# Substitutions at the interface between an antibody Fv and a KTSC domain

The target was a viral KTSC domain-containing protein.

Target sequence: MNKQEILNEFRKKQYFAFSFQKADGSVRYALGTNDNEYISKYWNPSKEGGYEEPEDVVRYFDVDANAWRSFRVDRFISMEPY

Starting Fv, with VH and VL each numbered sequentially: VH: EVQLQQSGPELVQPGASVKISCKTSGYTSLISIIHWVKQSHGKSLEWIGGIIVKIGKPSYKQSFKDKATLTVDKSSSTAYMELNSLTSEDSAVYYCATIMFIYWGQGTLVTVSA VL: DILLTQSPAILSVSPGERVSFSCRASQSIGKYLHWFQQRINGSPRLLIEYTSHSQSGIPSRFSGSGSGTDFTLTINSVESEDIADYYCQQSYVLPRTFGSGTKLEIK

Folding the sequences together gives this model.
């Protein structure tokens, strides 16, 4: 999947589970969210860094970390409906 | 390493309820969602539902919405599934599993006898 | 609900043979198809994620392929430890669904 395809799939759901390969070759299984009420508990939009996200990276709000995380598009493995 | 330890087998009467536990240990990201699956004797697997551990939000297959109740107790790292109004059709092995079904519990046999 | 049809119900092969398991979806599911192994008295074990991504620790003789509606799990040289039931699962939409299973037997 390319970056836009991944973003489109993430935006279809409030919560989305997915997997990607880290640089060390291990796999991370993550739970992301688009729930603004949840995100606002841990992040203030006025502190948002950079509006120009690298083209080869997807940014998501990680429910386990309660923080924004990112992964490389070319290391995305799969996504599941929650 | 993640481990899911389920409660032991249950022999129950029709009409009763049973509450199965699934105690988790290991990486928190892998246990962000706990899924529950039914396997009737000699048959395929059927997804019952899942629960987001951190917020306690369950999602159910429609056919189980009135049969199963999914909860979590974060303080004990334990997920629960309660099955109500048991009939012989509820006799099965029930599994819990992590996000993406990476790790599975050992299964809990529920037998509903007349 | 998306129906997954696995065929055949039983595969009977000799050690060292190449075997393929078929899973067909009732509608296109892209590549959101996963394969599980269940040995007798065991829990299911994830083998292949997202059509072709092998889980850590899975023997290299296992591979997956397909897209859309037709998916295949292949063991290129069957070993006795591979005796098990094999299930496909789709993760494209809720509710998640599993195939009916294929039993692998050794002659």
């Amino acid at each position: 999947m390319n970056k836009q395809e991944i973003l489109n799939e993430f935006r279809k759901k409030q919560y989305f589970a997915f997997s990607f390969q880290k640089a060390d070759g291990s796999v991370r299984y993550a739970l992301g969210t688009n729930d603004n009420e949840y995100i606002s508990k841990y992040w203030n939009p006025s502190k948002e860094g950079g509006y120009e996200e690298p083209e080869d990276v997807v940014r998501y709000f990680d429910v386990d970390a309660n923080a924004w995380r990112s992964f490389r598009v070319d290391r995305f493995i799969s996504m599941e409906p929650y | 390493e993640v481990q899911l330890q389920q409660s032991g087998p249950e022999l129950v009467q029709p009409g009763a309820s049973v509450k199965i536990s699934c105690k988790t240990s290991g990486y928190t990201s892998l246990i962000s969602i706990i899924h529950w699956v039914k396997q009737s004797h000699g048959k395929s697997l059927e997804w019952i539902g899942g629960i987001i551990v951190k917020i306690g939000k369950p999602s159910y297959k429609q056919s189980f919405k009135d049969k199963a109740t999914l909860t979590v107790d974060k303080s004990s790292s334990t997920a629960y599934m309660e099955l109500n109004s048991l009939t012989s059709e509820d006799s099965a092995v029930y599994y819990c599993a992590t996000i993406m079904f990476i790790y599975w519990g050992q299964g809990t046999l529920v037998t509903v006898s007349a | 609900d998306i129906l997954l049809t696995q065929s055949p119900a039983i595969l009977s092969v000799s050690p060292g043979e190449r075997v393929s398991f078929s899973c067909r979806a009732s509608q296109s599911i892209g590549k959101y198809l996963h394969w599980f192994q269940q040995r007798i008295n065991g829990s299911p074990r994830l083998l292949i994620e997202y059509t072709s991504h092998s889980q850590s620790g899975i023997p290299s003789r296992f591979s997956g392929s397909g897209s859309g509606t037709d998916f295949t799990l292949t063991i290129n040289s069957v070993e006795s430890e591979d005796i098990a039931d094999y299930y496909c699962q789709q993760s494209y939409v809720l509710p998640r669904t599993f195939g009916s299973g294929t039993k692998l037997e050794i002659k």

All structures and outcomes described here were computed rather than measured, and real binding may differ.

## The VL framework and CDR-H1

The first trial combined VH Gly56Asp with VL Glu49Asn. VH Gly56 had no stable contact with the target, whereas VL Glu49 hydrogen-bonded to target Ser19 and Ser78 and lay against Ile77. Following these substitutions, the Fv was predicted to bind more tightly, and it became the template, the design on which further trials were built. VL Asn49 kept only the bond to target Ser78, VH Asp56 remained uninvolved, and VL Tyr32 gained a hydrogen bond to target Glu9. A shorter, neutral side chain may have been easier to bury at VL position 49, although neither substitution was tested alone.

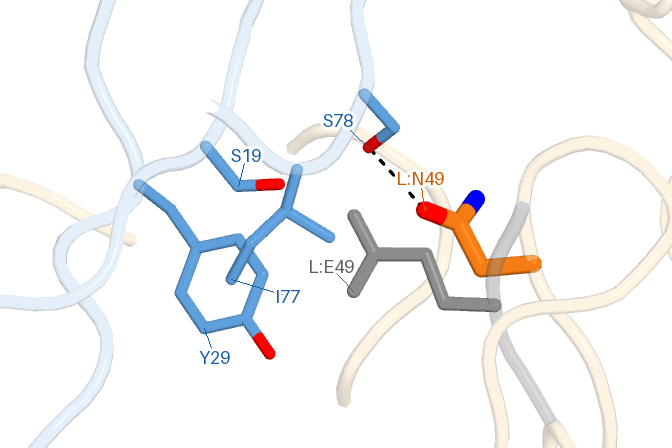
VL Glu49Asn beside target Ser19, Ile77 and Ser78, with the old side chain in gray, the new one in orange and target residues in blue. The close-ups each come from a single predicted structure, whose polar contacts are dashed; the text follows the consensus of the predictions, so the two can differ.

The second trial, VH Ser29Arg, replaced a serine that hydrogen-bonded to the backbone of target Tyr29. The substitution seemed to leave predicted affinity intact, and the template was unchanged. The arginine formed salt bridges with target Asp62 and Asp64 but also approached target Arg28 and Arg69, so attraction and repulsion may have cancelled.

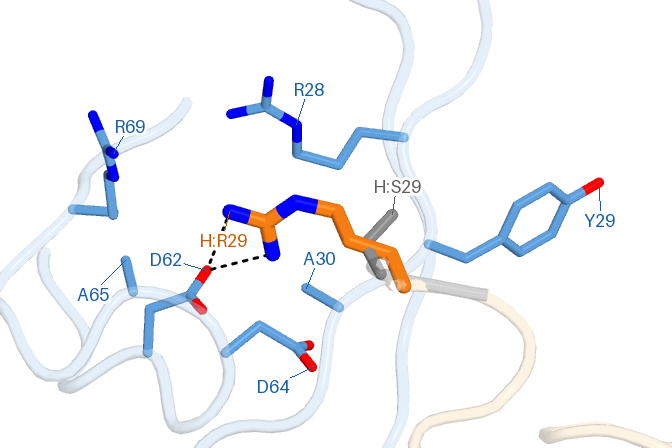
VH Ser29Arg among target Arg28, Tyr29, Asp62, Asp64 and Arg69.

## The loops around target Tyr29 and Glu80

The third trial paired VH Ile99Lys with VL Arg96Gly. The isoleucine rested on target Ala17 and Leu31, while the arginine formed a salt bridge with target Glu80 and a hydrogen bond to the Pro81 backbone. The variant was predicted to bind far worse. VH Lys99 lay against target Tyr29 instead, and VL Gly96 made no lasting contact. Placing a charge at a nonpolar patch and removing a salt bridge could each have contributed.

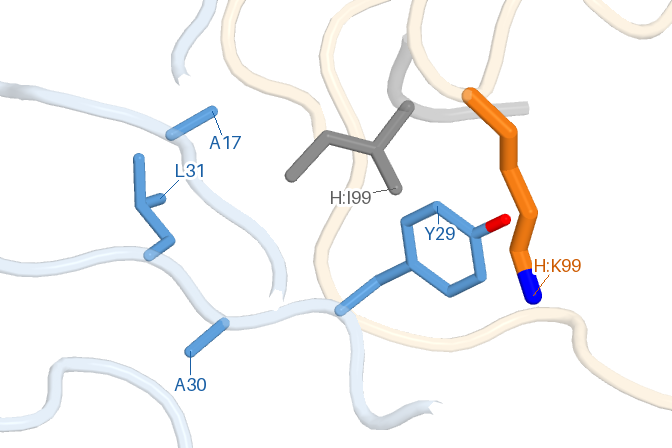
VH Ile99Lys with target Ala17, Tyr29, Ala30 and Leu31.

In the fourth trial, VL Ser91Gly removed a side chain that touched and hydrogen-bonded to target Glu80. The change helped modelled binding and was carried forward. Glycine only grazed target Glu80 and Pro81, but VL His34 now bonded to Glu80, and VH Lys57 engaged target Gln14 and Tyr15. The extra room plausibly let the glutamate settle against another donor, so the serine's hydrogen bond was replaceable.

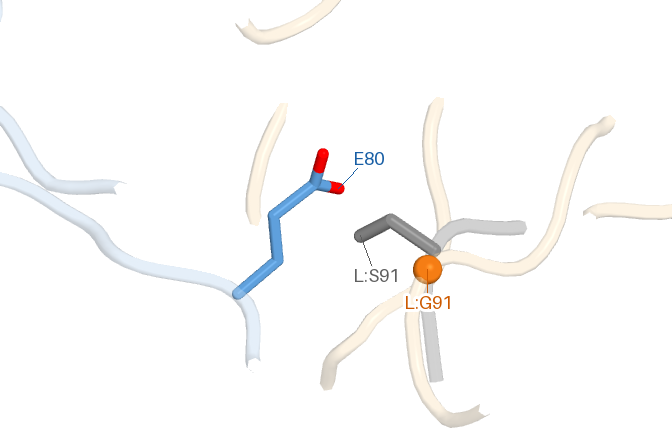
VL Ser91Gly next to target Glu80.

The fifth trial introduced VH Leu30Asn, at a leucine resting on target Tyr29, and VL Gly91Ser, at the glycine beside target Glu80. Following these substitutions, the Fv was expected to bind less tightly than the template. VH Asn30 stayed against target Tyr29 and bonded to its backbone, while VL Ser91 took back the Glu80 bond from VL His34. Reversal of the preceding gain could explain the decline, leaving the asparagine's effect unresolved.

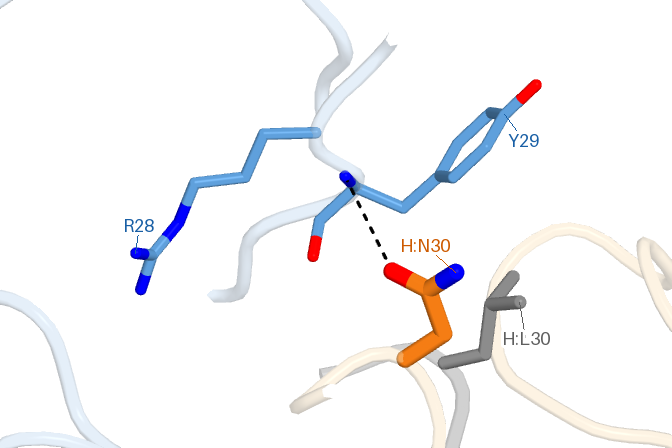
VH Leu30Asn beside target Arg28 and Tyr29.

The sixth trial, VL Tyr32Gly, removed a tyrosine that hydrogen-bonded to target Glu9 and covered Met79, Glu80 and Pro81. This appeared to diminish computed affinity. Glycine retained none of those contacts, and new bonds from the CDR-H2 backbone to target Tyr82 did not compensate. The broad surface of the ring, and perhaps its hydroxyl, therefore seemed useful.

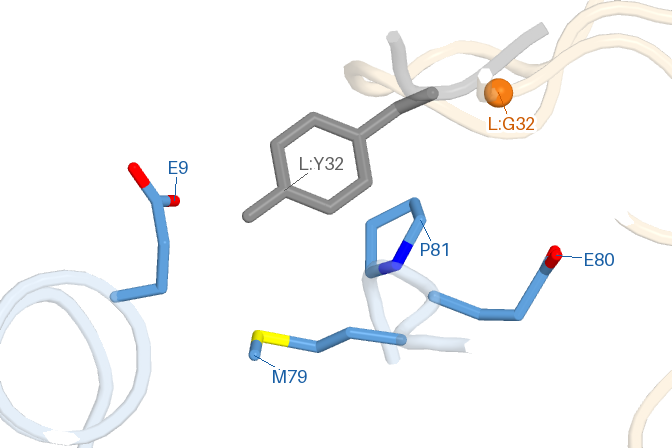
VL Tyr32Gly with target Glu9, Met79, Glu80 and Pro81.

The seventh trial joined VH Ile102Pro to VL Tyr92Lys. The isoleucine lay on target Tyr29, and the tyrosine only brushed target Lys12 and Pro81. The variant was predicted to bind about as well as the template and was not adopted. Proline preserved the contact with target Tyr29, and lysine remained at the margin near Pro81, suggesting some tolerance at both positions.

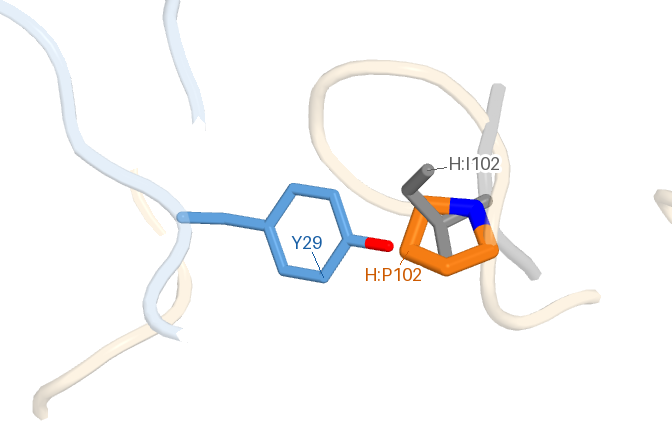
VH Ile102Pro against target Tyr29.

## The target's C-terminal strand

The eighth trial combined VL Gly91Ser with VL Arg96Asn, altering both the glycine near target Glu80 and Pro81 and the arginine bonded to them. The change hurt predicted binding severely. Both new side chains made only glancing contact, and VH His35 hydrogen-bonded to target Glu80. Because serine alone had carried a smaller penalty, the further loss probably arose because asparagine lacked the reach and charge of arginine.

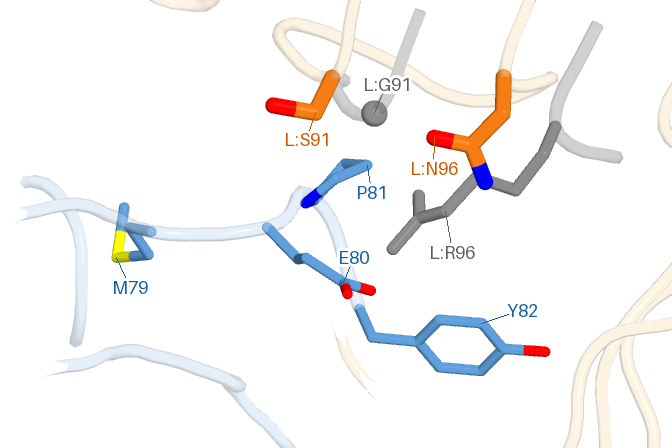
VL Gly91Ser and VL Arg96Asn along target Met79, Glu80, Pro81 and Tyr82.

The ninth trial made VH Ser59Val and VL Gly91Tyr. The serine had scarcely reached target Tyr82, and the glycine was similarly loose against target Glu80 and Pro81. Following these substitutions, the Fv was expected to bind much less tightly. Valine met target Tyr82, and the new tyrosine bonded to target Ser78 and pressed on Glu80 and Pro81, but VH Ile33 and VH Ile52 lost target Leu31. The bulky ring may have disturbed the wider fit, consistent with the earlier preference for glycine, although valine could have shared responsibility.

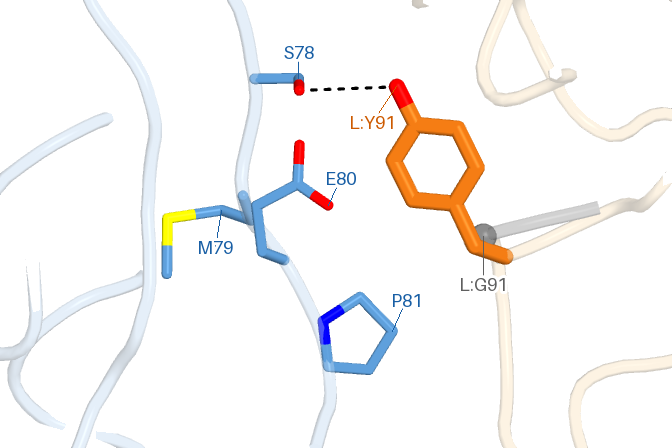
VL Gly91Tyr near target Ser78 to Pro81, with the old binder superimposed on the new pose.

The tenth trial paired VH Ile51Leu, at a residue marginal to target Tyr82, with VL Tyr32Asp, at the ring spanning target Glu9 and Met79 to Pro81. The pair seemed to diminish modelled affinity greatly. Leucine remained marginal, while aspartate merely skimmed target Met79 and Pro81. Loss of the ring, compounded by a negative charge near target Glu9 and Glu80, was the likelier cause.

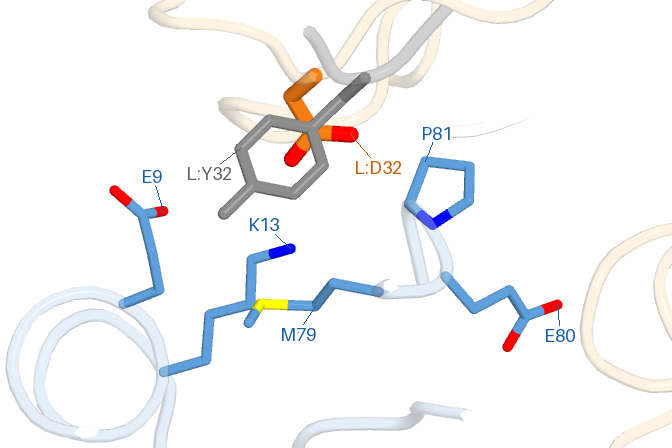
VL Tyr32Asp with target Glu9, Lys13 and Met79 to Pro81.

The eleventh trial replaced the same tyrosine through VL Tyr32Arg and added VH Gly50Leu, at a glycine in faint contact with target Tyr82. This variant was predicted to bind far worse. Arginine formed a salt bridge with target Glu9, bonded to the Met79 backbone and touched Pro81, while leucine lay against target Tyr82. A complementary charge may have been a poor substitute for the aromatic surface, or leucine may have crowded CDR-H2, where VH Ile52 and VH Lys57 lost contacts.

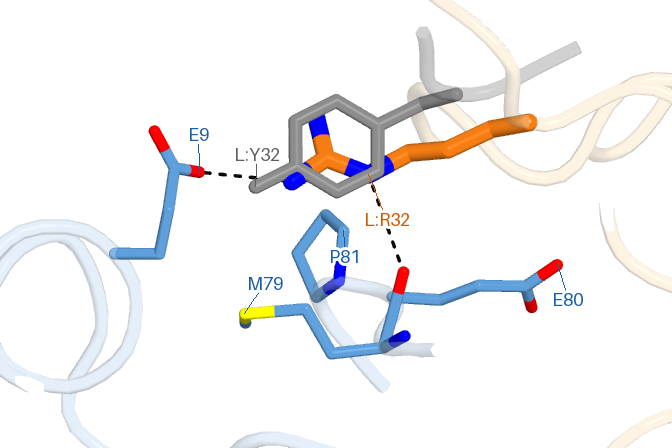
VL Tyr32Arg with target Glu9 and Met79 to Pro81.

The twelfth trial coupled VH Ser59Val, at the edge of target Tyr82, with VL Arg96Pro, at the arginine that held target Glu80 and Pro81. The change hurt computed binding badly. Valine again reached target Tyr82, but proline found no stable partner, and the Fv shifted on the target. As with glycine and asparagine at VL position 96, the missing salt bridge offered a likely explanation.

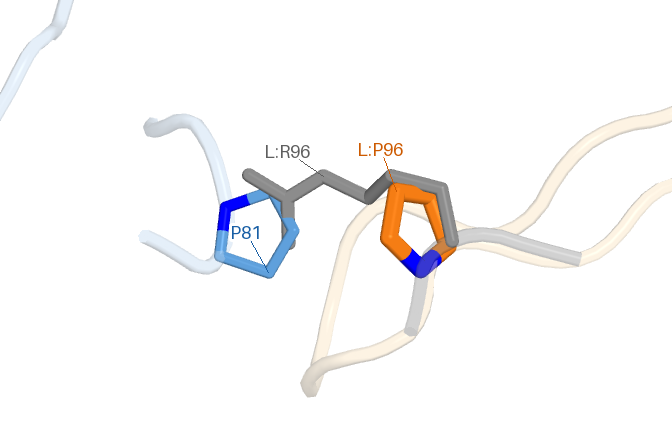
VL Arg96Pro near target Pro81, with the old binder superimposed on the new pose.

## CDR-H3 and the surface around target Ala17

The thirteenth trial, VH Met100Phe, altered a methionine nestled among target Ala17, Phe18, Ser78, Met79 and Glu80. Following the substitution, the Fv was predicted to bind less tightly. Phenylalanine kept these neighbours and added target Tyr29, yet VH Ile52 lost target Leu31, and VH Lys57 lost target Gln14 and Tyr15. A rigid ring perhaps fitted only at the expense of CDR-H2, whereas flexible methionine could adapt to the site.

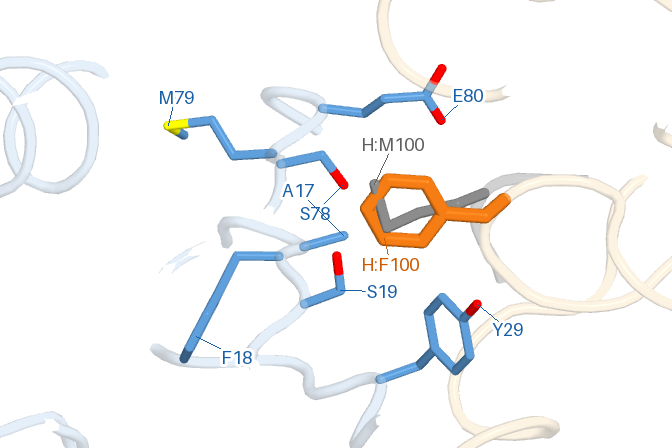
VH Met100Phe among target Ala17, Phe18, Tyr29 and Ser78 to Glu80.

The fourteenth trial combined VH Met100Tyr, in that same site, with VH Ile99Trp, at the isoleucine on target Ala17 and Leu31. Together they appeared to diminish predicted affinity sharply. Tryptophan added a contact with target Ala30, and tyrosine bonded to the backbone of target Ala17, Phe18 and Glu80. However, VH Ile33 and VH Ile52 both parted from target Leu31, suggesting that the larger rings held neighbouring loops away.

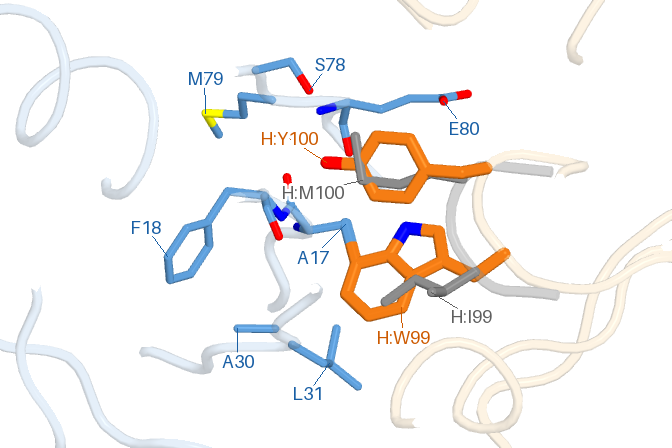
VH Ile99Trp and VH Met100Tyr with target Ala17, Phe18, Ala30, Leu31 and Glu80.

## CDR-L2 and the edges of the interface

The fifteenth trial made VL Tyr50Ser and VL Tyr92Asp. VL Tyr50 leaned on target Met1 and Ser78, whereas VL Tyr92 lay lightly against target Lys12 and Pro81. The variant was predicted to bind better and became the template. Serine only grazed target Ser78 and Met79, and aspartate did the same at target Lys13 and Pro81. These contacts did not explain the gain, although relief of crowding or a loose attraction to target Lys13 was possible.

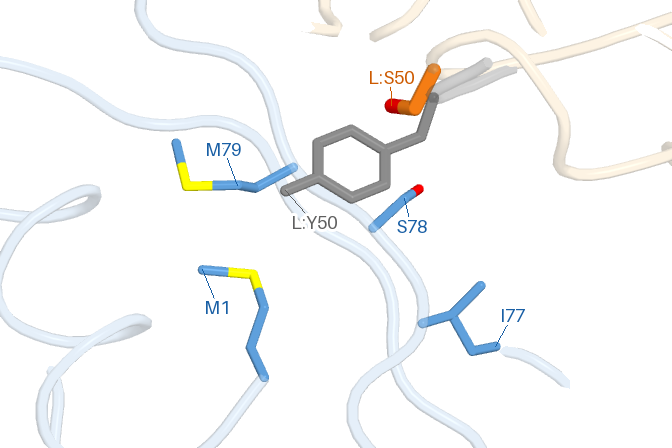
VL Tyr50Ser beside target Met1, Ile77, Ser78 and Met79.

The sixteenth trial introduced VL His53Ile and VL Leu94Tyr, at residues resting on target Ile77 and Tyr82, respectively. The change greatly hurt modelled binding. Both positions kept their partners, and isoleucine also reached target Ser78, but VH His35 lost target Tyr82 and some CDR-H2 contacts disappeared. The larger VL Tyr94 might have crowded the target's terminus, but the local contacts gave no clear explanation.

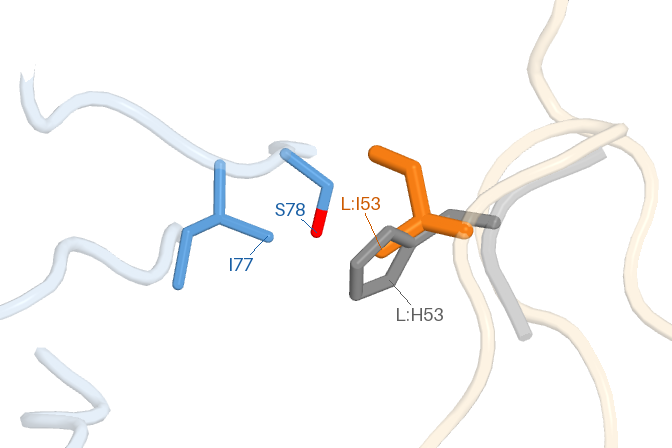
VL His53Ile against target Ile77 and Ser78.

The seventeenth trial paired VH Ile55Phe with VL Tyr32Pro. The isoleucine touched target Tyr15 and Tyr38, and the tyrosine still linked target Glu9 with Met79 to Pro81. The pair seemed to diminish computed affinity by a wide margin. Phenylalanine kept the isoleucine's partners and added target Val63, whereas proline contacted only target Glu80. Loss of the tyrosine probably contributed, as with its other replacements, but the phenylalanine's effect could not be separated.

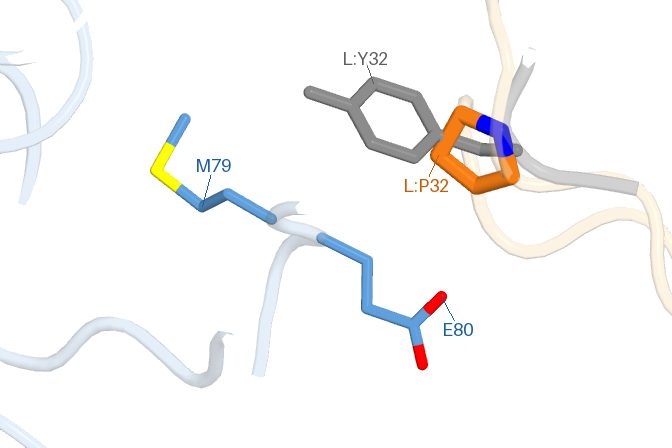
VL Tyr32Pro near target Met79 and Glu80, with the old binder superimposed on the new pose.

## The interface as a whole

The best design came from the fifteenth trial and carried VH Gly56Asp with VL Glu49Asn, Tyr50Ser, Ser91Gly and Tyr92Asp. It was predicted to bind far better than the starting Fv, and its interface was modelled with confidence. Of these substitutions, only VL Ser91Gly had been tested alone.

Final sequence: VH: EVQLQQSGPELVQPGASVKISCKTSGYTSLISIIHWVKQSHGKSLEWIGGIIVKIDKPSYKQSFKDKATLTVDKSSSTAYMELNSLTSEDSAVYYCATIMFIYWGQGTLVTVSA VL: DILLTQSPAILSVSPGERVSFSCRASQSIGKYLHWFQQRINGSPRLLINSTSHSQSGIPSRFSGSGSGTDFTLTINSVESEDIADYYCQQGDVLPRTFGSGTKLEIK

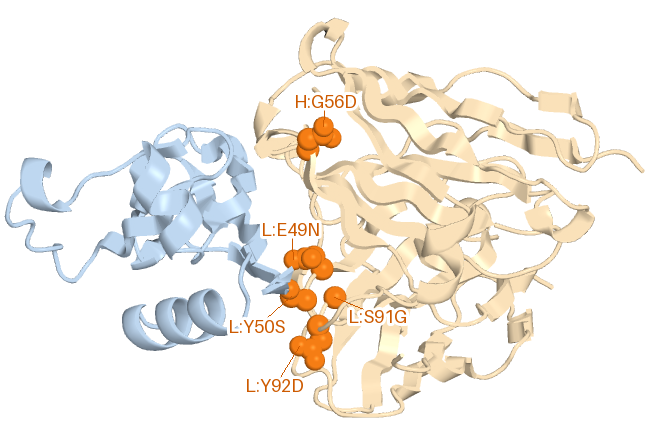
The final complex, with the target in pale blue, the binder in pale orange and side chains that differ from the start as orange spheres.

The predictions favored a binder anchored on the target's C-terminal strand. This called for a long, positive arginine at VL position 96 to pair with target Glu80, a tyrosine at VL position 32 to cover target Met79 to Pro81 and reach Glu9, and a flexible methionine at VH position 100. Glycine was preferred at VL position 91, where it appeared to let VL His34 bond to target Glu80. Alongside these, VH Ile33, Ile52, Ile55 and Ile99 supplied aliphatic contacts to the surface formed by target Tyr15, Ala17, Leu31, Tyr38 and Tyr82, although their individual importance was not established.

Near target Ser78, the favored designs carried smaller, neutral polar residues at VL positions 49 and 50, each introduced with a second substitution. The predictions argued against replacing VL Tyr32 or VL Arg96, enlarging VL Gly91, or putting an aromatic ring at VH position 100, and showed no benefit from a positive charge at VH position 29. Larger side chains often gained local contacts while the VH loops lost others, so the predictions favored preserving the fit of the whole interface over filling any single site.